# Side-chain replacements in a minibinder against a fungal Eka-like protein

The binder covered a surface of the fungal Eka-like protein made mostly of loops, with some helical residues, where aromatic and aliphatic side chains lay among charged ones. All structures and changes in binding described here were computed, with nothing measured at the bench.

Target sequence: MTGAKPANCLNALGGQLKKWSSNPVTGYYRNGFCQVGPDDIGNHSVAATLSDPFLDFTASRGNNLRSIGLKAGCKWCLCAARWREAFEFAKSQSLSSNDTINNNPIVPRVNLNATNIKALDVVKLEELRGFADDA

Starting binder, 67 residues: DKIEEILYYFYELFEKNKEARKIYIEFKKENGYSYSLPPKSKEDRAEILLKFDKYLIKELKKRKLKQ

Predicted structure:
């Protein structure tokens, strides 16, 4: 057994999972892919671009990504539950449709081609699509 | 190298052994490791797994003695 191979992973659209970032080198396994394997209990499946509002928000909830050297603009394979947490908070603030929520800077923008299909165990494709830069 | 050997060994272990995976989850909770903040590097992840290895050995001994 050679370990997990990202070429065998499906993305949220059902296609071949694309690399997200080599700088920073992202992914739970630090191979640049949002690969989810047996020891990744956090499900780091969401190919996100971090923002200062998100970094502040997620740190306030106990997920201080800055403590491991991340900053706004970093492409990061984000824990799906943490993306959902930001989405639900933004939803609670909205007085209008999901289109208005799609501009809320607390919720990270995503890349669906680089997002692992296992993100759909936690969030809906249509919810991610509202924040997608590539779909 | 030794880091990659450690990472590979535990990946295979967790893939094939549900009980080892359950013990690992318990280990992380007992030691306050975050579910959402990953280890900073491969080296840090390997260090955690080496600590887990010692924990696992103790757990297996306990279960052997109870049998």
């Amino acid at each position: 057994m050679t370990g997990a191979k990202p070429a065998n992973c499906l993305n949220a659209l059902g296609g071949q999972l694309k690399k997200w970032s080599s700088n920073p080198v992202t992914g739970y396994y630090r191979n640049g892919f949002c690969q989810v394997g047996p020891d990744d209990i956090g499900n780091h499946s969401v190919a996100a671009t971090l923002s200062d509002p998100f970094l502040d928000f997620t740190a306030s909830r106990g997920n201080n990504l800055r403590s491991i050297g991340l900053k706004a603009g970093c492409k990061w394979c984000l824990c799906a539950a943490r993306w959902r947490e930001a989405f639900e908070f933004a939803k609670s603030q909205s007085l209008s449709s999901n289109d208005t929520i799609n501009n809320n800077p607390i919720v990270p923008r995503v890349n669906l081609n680089a997002t692992n299909i296992k993100a759909l165990d936690v969030v809906k494709l249509e919810e991610l699509r509202g924040f997608a830069d590539d779909a | 190298d030794k880091i990659e050997e450690i990472l590979y060994y535990f990946y295979e272990l967790f893939e094939k052994n549900k009980e080892a995976r359950k013990i690992y989850i318990e280990f992380k909770k007992e030691n306050g490791y975050s579910y959402s903040l990953p280890p900073k590097s491969k080296e840090d992840r390997a260090e955690i797994l080496l600590k887990f290895d010692k924990y696992l050995i103790k757990e297996l001994k306990k279960r052997k003695l109870k049998q």

The binder's first two helices lay against the target's N-terminus and its Pro38, Asp39 and Ile41. The following loop reached target His44, Asn63, Ile68 and Arg82, and the third helix met target Tyr28, Tyr29 and Arg30. Each candidate was built from the best design up to that point, called the parent sequence, and compared with it.

## K40P/R45Q

With K40P/R45Q, the parent sequence was predicted to remain by far the better binder. Binder Arg45 had rested against target Tyr28 and Tyr29 and formed a salt bridge with Asp39, whereas the shorter, neutral glutamine only grazed Tyr28 and Asp39. Binder Pro40 still met target Ile68, so losing arginine seemed the likelier cause, although proline may also have strained the loop.

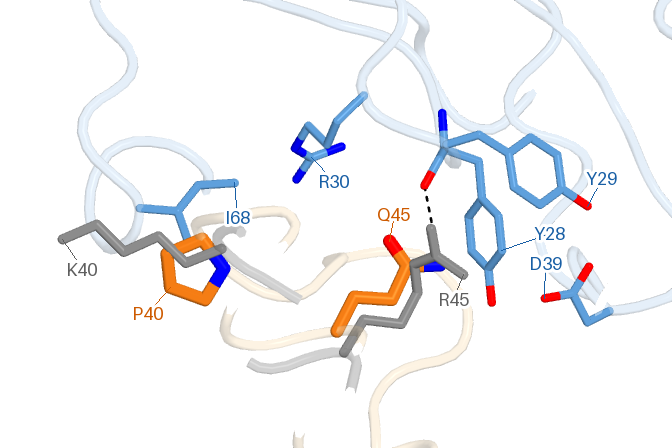
R45Q and K40P, with old side chains in gray, new ones in orange, and target Tyr28, Tyr29, Arg30, Asp39 and Ile68 in blue. The close-ups each come from a single predicted structure, whose polar contacts are dashed; only those that persist from model to model count as bonds in the text.

## F14Y/Y35D/K40P/R45H

F14Y/Y35D/K40P/R45H came out far worse than the parent sequence in predicted binding. The candidate could not be placed reliably on the target. It gave up both the binder Tyr35 ring beside target Cys79 and the arginine paired with target Asp39, but no single replacement could be blamed.

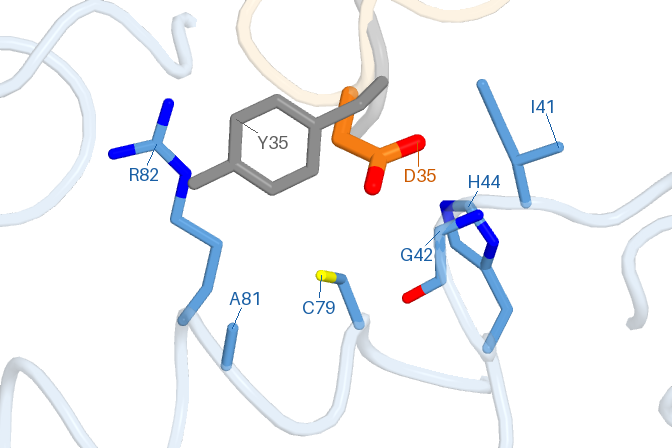
Y35D, overlaid on the parent's pose, near target Ile41, Gly42, Cys79 and Arg82.

## E15K/S36D

E15K/S36D was expected to weaken binding greatly. In the binder's loop, Asp36 traded serine's hydrogen bonds to target Asn63 and Arg82 for a salt bridge with Arg82, keeping the backbone bond to target His44. Binder position 15 reversed its charge but still only brushed target Pro38. Contacts with target Met1, Ile41 and Cys79 were lost elsewhere, suggesting a wider disturbance that either replacement could have caused.

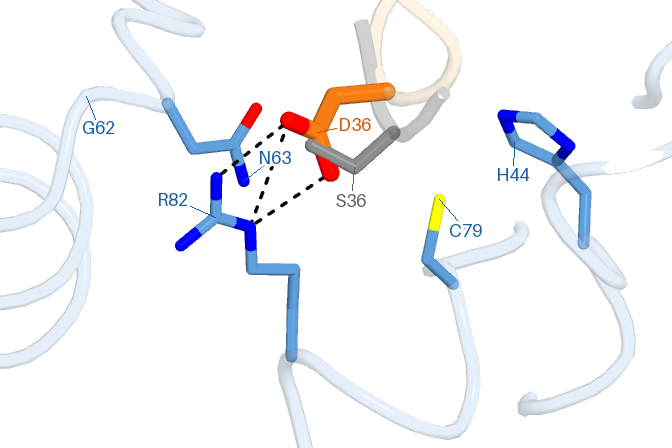
S36D beside target His44, Asn63, Cys79 and Arg82.

## F14L/R21Y/P38S/K40W

The modelled interaction suffered badly with F14L/R21Y/P38S/K40W, and no dependable arrangement emerged. Binder Pro38 had nestled among target Tyr28, His44 and Ile68. Serine there offered less nonpolar surface and a looser backbone, one plausible cost among several simultaneous changes.

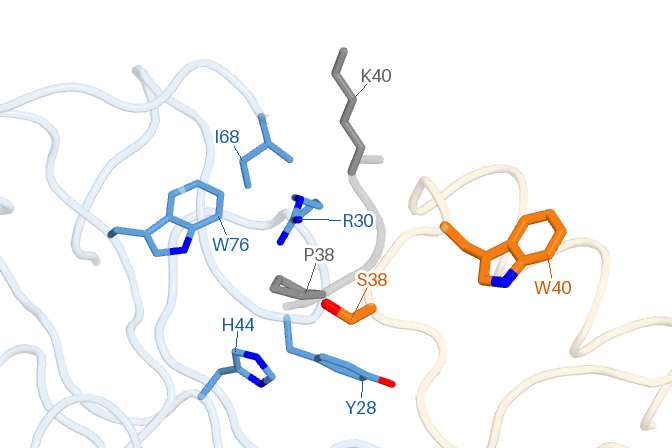
P38S and K40W with target Tyr28, Arg30, His44, Ile68 and Trp76.

## E15A/Y24R

E15A/Y24R left the parent sequence as much the stronger predicted binder. Binder Glu15 and Tyr24, on the first and second helices, had only skimmed target Pro38 and Asp39 respectively. Such light contacts did not explain the drop, and the candidate's placement was uncertain.

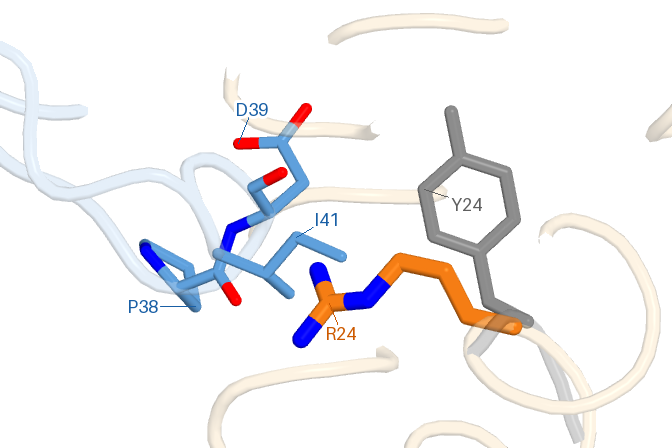
Y24R, superimposed on the parent's pose, near target Pro38, Asp39 and Ile41.

## P39Y/K40W

Against the parent sequence, computed binding for P39Y/K40W was far poorer. Binder Pro39 had made a backbone hydrogen bond to target Arg30, while binder Lys40 lay against target Ile68. Adjacent bulky rings may have reshaped the loop, though the new complex was too uncertain to show this.

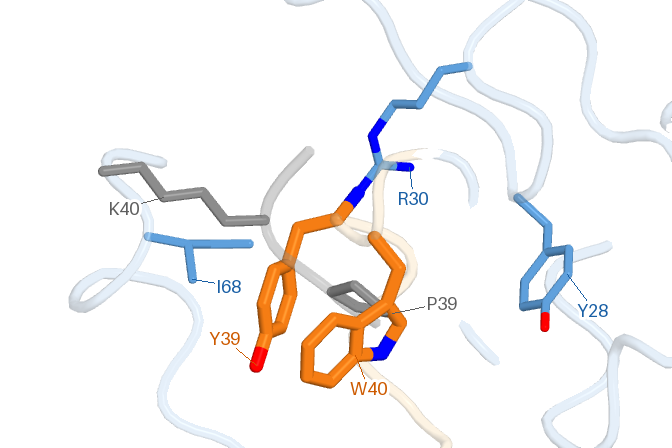
P39Y and K40W alongside target Tyr28, Arg30 and Ile68.

## F14D/K16R/K40I/R45L

F14D/K16R/K40I/R45L was predicted to reduce binding sharply, and gave no trustworthy structure for the complex. Binder Phe14 had covered target Pro38 and Asp39, so aspartate there may have set like charges together. Binder Leu45 also could not reproduce arginine's salt bridge to that target aspartate.

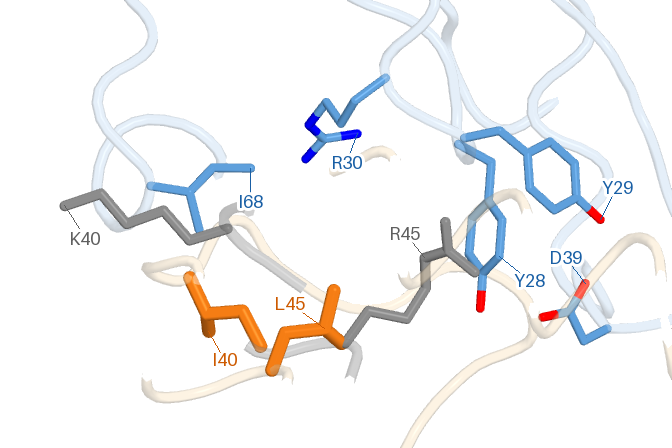
R45L and K40I, laid onto the parent's pose, with target Tyr28, Tyr29, Asp39 and Ile68.

## S36I/K42P

The predicted interaction deteriorated greatly with S36I/K42P. Binder Ile36 kept the backbone bond to target His44 but had no hydroxyl for Asn63 and Arg82. In the binder's third helix, Pro42 lost lysine's contact with target Arg30. Either loss may have outweighed the new contacts gained along the first helix.

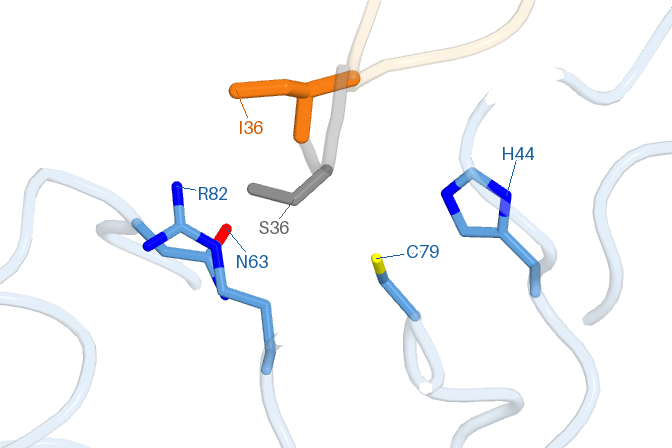
S36I facing target His44, Asn63, Cys79 and Arg82.

## K16M/S36T

After K16M/S36T, the parent sequence was still expected to bind far better. The candidate's position on the target was unresolved. Binder Lys16 had made no consistent target contact, so suspicion fell on binder Thr36, whose extra methyl may have hindered the hydroxyl's approach to target Asn63 and Arg82.

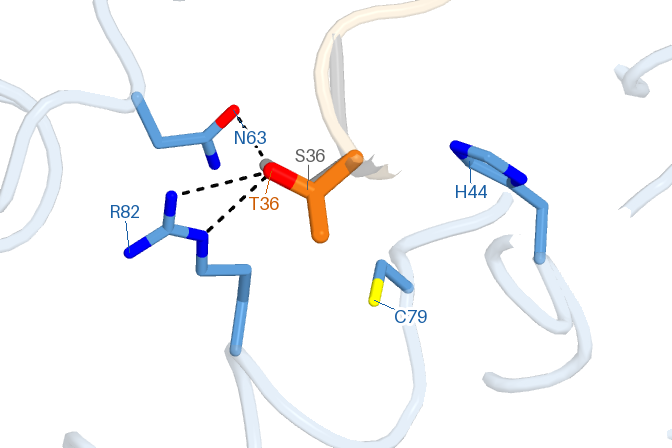
S36T among target His44, Asn63, Cys79 and Arg82.

## Y8E/F14L

Y8E/F14L surpassed the parent sequence in predicted binding. Binder Glu8 kept only a trace of tyrosine's contact with the target's N-terminus, while binder Leu14 still covered target Pro38 and Asp39. Binder Glu15 now leaned on target Pro38, binder Arg21 hydrogen-bonded to that proline's backbone, and binder Pro39 met target Tyr28.

Smaller side chains on the first helix may have let the binder settle more snugly, though neither replacement was tested alone. Both were carried forward in the new parent sequence.

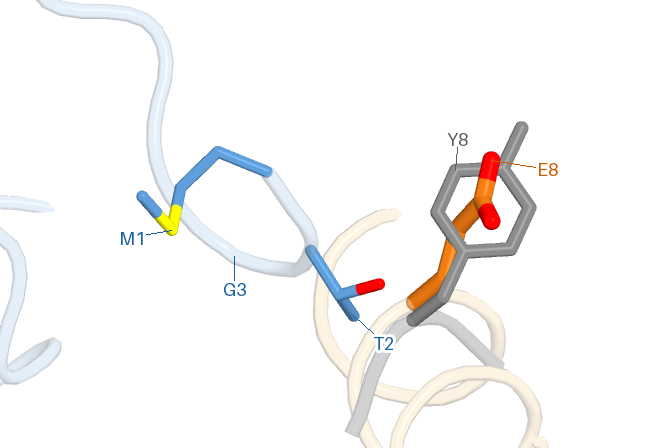
Y8E next to target Met1, Thr2 and Gly3.

## K28Y/L37I/K40E/E47K

K28Y/L37I/K40E/E47K was expected to improve binding. On the binder's second helix, Tyr28 replaced a loosely engaged lysine and lay against target Ile41, a plausible gain from pairing a ring with a nonpolar side chain. Binder Ile37 retained target Ile68 but lost Leu65, binder Glu40 only brushed target Arg30 and Ile68, and binder Lys47 made no lasting contact.

Elsewhere, binder Pro38 exchanged target Ile68 for Trp76, binder Ile25 left target Ile41, and binder Arg45 lost its salt bridge, which therefore seemed dispensable. All four replacements entered the parent sequence, their separate contributions unknown.

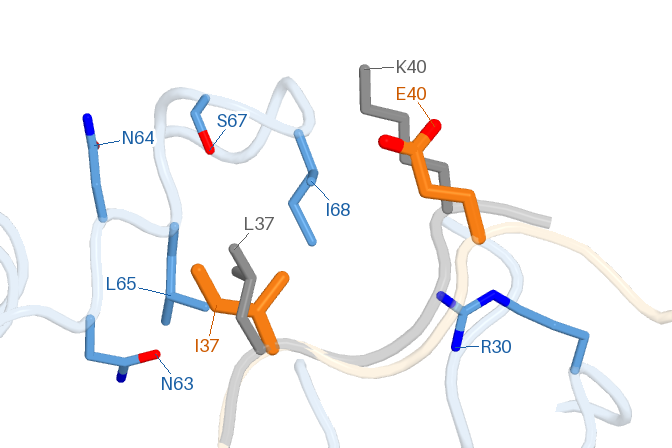
L37I and K40E near target Arg30, Leu65 and Ile68.

## Y11F/E40W

The computed interaction suffered with Y11F/E40W. Binder Phe11 preserved tyrosine's contacts with target Gly3, Tyr29, Gly37 and Pro38, and binder Trp40 rested against target Arg30. The contacts offered no clear explanation, though the missing hydroxyl or the loss of negative charge near that arginine might have mattered.

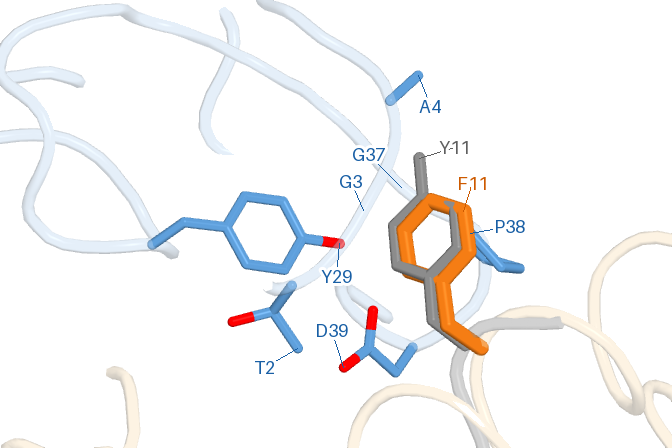
Y11F with target Gly3, Tyr29, Gly37 and Pro38.

## Y11F/I37R/P39L/E40M

With Y11F/I37R/P39L/E40M, the parent sequence kept a large predicted advantage. Binder Arg37 abandoned target Ile68, while binder Leu39 spread across target Gly27, Tyr28, Arg30, His44 and Trp76, and binder Met40 reached target Tyr28. However, binder Ser36 lost its hydrogen bonds to target His44 and Asn63, suggesting that the added packing came at the expense of the loop's alignment.

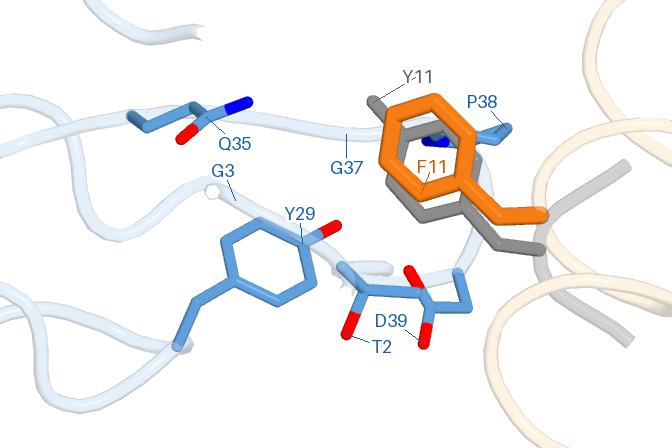
Y11F beside target Thr2, Tyr29, Gly37 and Pro38.

## E4D/S36D

E4D/S36D was about equivalent to the parent sequence in modelled binding, and was not retained. Binder Asp4 lost a faint contact with target Met1. Binder Asp36 again kept the backbone bond to target His44 and formed a salt bridge with Arg82, perhaps compensating for serine's hydrogen bonds. The earlier drop with E15K/S36D may thus have reflected E15K or the different parent sequence.

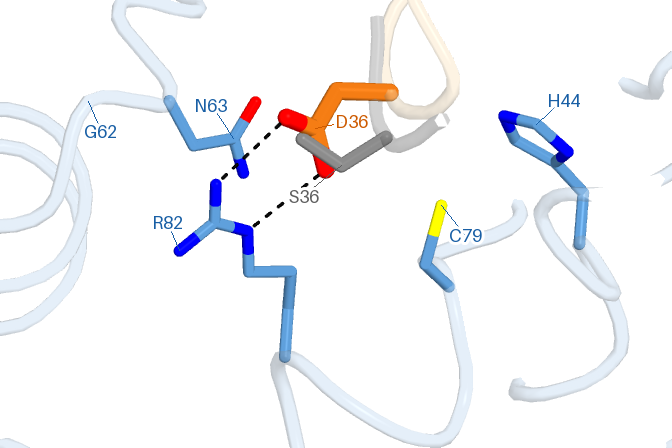
S36D with target His44, Gly62, Asn63, Cys79 and Arg82.

## E8Y/Y28K/Y35D/P38I

E8Y/Y28K/Y35D/P38I was expected to weaken binding severely. Restoring binder Tyr8 added no firm contact, and restoring binder Lys28 loosened that position's hold on target Ile41. Binder Asp35 met target Ile41 instead of Gly42 and Cys79. Binder Ile38 touched more of the target than proline had, but binder Ser36 lost its bond to target Asn63, again suggesting a displaced loop.

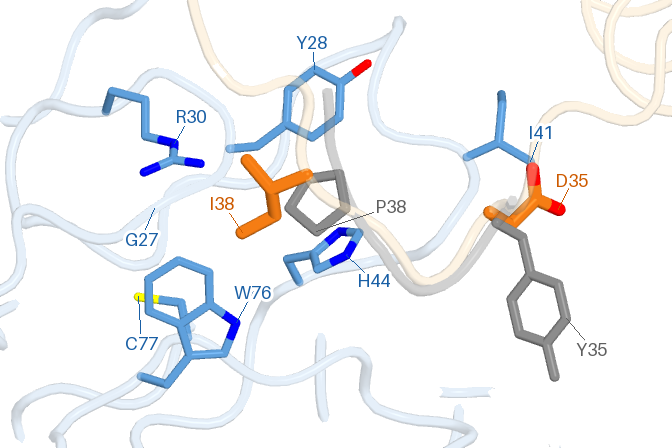
P38I and Y35D near target Tyr28, Arg30, Ile41, His44 and Trp76.

## E4M/L14V/E15Q/Y35H

The predicted interaction was much poorer with E4M/L14V/E15Q/Y35H, and the new contacts could not be established. Binder Leu14 and Glu15 had both rested on target Pro38, and binder Tyr35 on target Gly42 and Cys79. Valine's shorter reach and lower helix propensity, or histidine's smaller, more polar ring, may have undermined these patches.

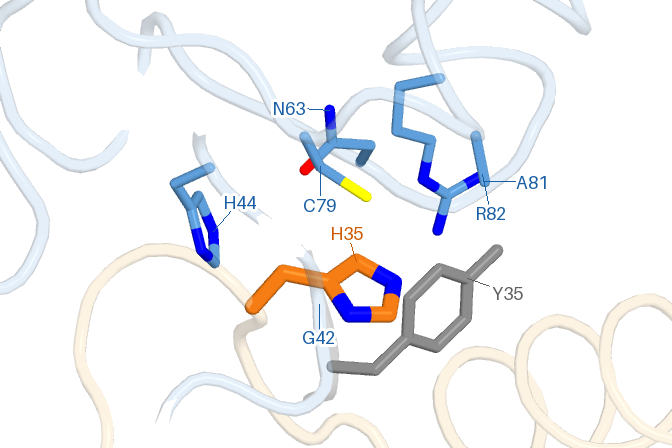
Y35H alongside target Gly42, His44, Cys79 and Arg82.

## S36N/I37D

S36N/I37D left the parent sequence far ahead as a predicted binder. Binder Asn36 still hydrogen-bonded to target Arg82 but lost the backbone bond to His44. Binder Asp37 scarcely reached target Ile68, consistent with a charged group being a poor partner for that nonpolar residue. Binder Tyr11 also lost target Tyr29 and Gly37.

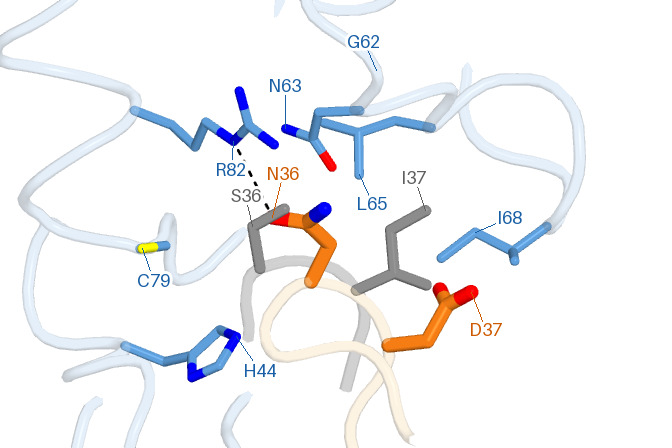
S36N and I37D with target His44, Asn63, Ile68 and Arg82.

## L14N/S36W

Relative to the parent sequence, L14N/S36W fell far behind in computed binding. Binder Trp36 kept the backbone bond to target His44 and lay against Asn63, Cys79 and Arg82, but without serine's side-chain hydrogen bonds. Binder Asn14 retained target Pro38 and lost Asp39. Bulk at a polar site and polarity at a packing site may both have contributed.

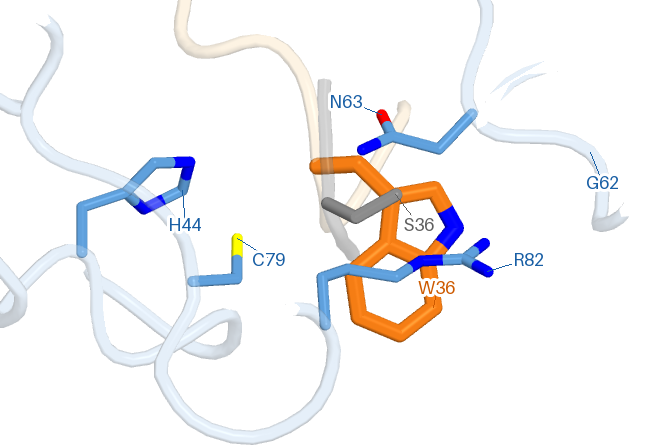
S36W facing target His44, Asn63, Cys79 and Arg82.

## Y11N/Y28M/I37T/E40I

Y11N/Y28M/I37T/E40I was predicted to weaken binding greatly, with no credible placement on the target. Binder Tyr11 had spanned target Gly3, Tyr29, Gly37 and Pro38, an area that asparagine probably could not cover. The binder's partners for target Ile41 and Ile68 changed too, leaving the cause unsettled.

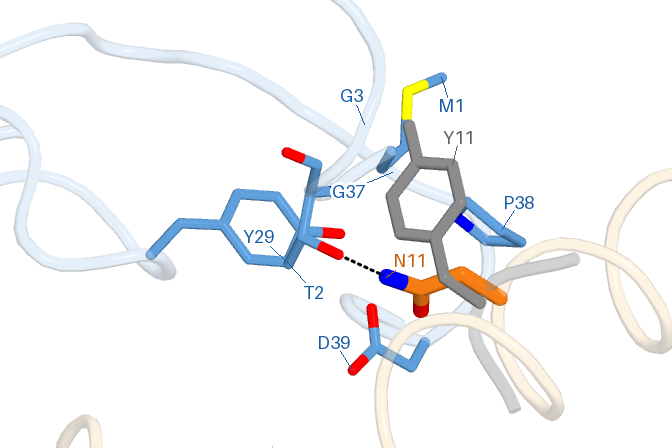
Y11N near target Gly3, Tyr29, Gly37 and Pro38.

## Y8E/F14L/K28Y/L37I/K40E/E47K

The best design overall combined Y8E/F14L with K28Y/L37I/K40E/E47K. It was predicted to bind far better than the starting design, and its interface was modelled with confidence.

Final sequence: DKIEEILEYFYELLEKNKEARKIYIEFYKENGYSYSIPPESKEDRAKILLKFDKYLIKELKKRKLKQ

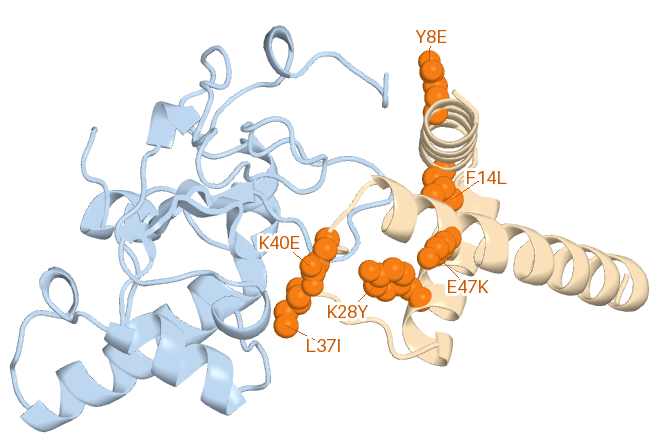
The whole final complex, with the target in pale blue, the binder in pale orange and side chains that differ from the start as orange spheres.

## What the predictions favored

In the binder's loop, the predictions favored Tyr35 against target Gly42 and Cys79, followed by a small polar residue able to engage target Arg82 while its backbone bonded to His44. Binder Ser36 served, as did aspartate in one setting. An aliphatic side chain at binder position 37 suited target Ile68. Binder Pro38 and Pro39 appeared to hold the loop in place against target Tyr28, Arg30, His44 and Trp76.

On the binder's helices, the preferred arrangement gathered Tyr11, Leu14, Glu15 and Arg21 around target Pro38, combining packing with a hydrogen bond to its backbone. It set the binder's aromatic Tyr24 and Tyr28 against target Ile41, and kept the long side chain of binder Arg45 on target Tyr28 and Tyr29, even without a salt bridge.

The predictions disfavored candidates with threonine, isoleucine, asparagine or tryptophan at binder position 36, a charge at 37, tryptophan at 40, small polar residues at 11 or 14, or replacements of binder Tyr35, Pro38, Pro39 or Arg45. Because replacements always came in groups, these preferences remained inferences. Extra packing brought no predicted benefit when it came with the loss of the loop's hydrogen bonds.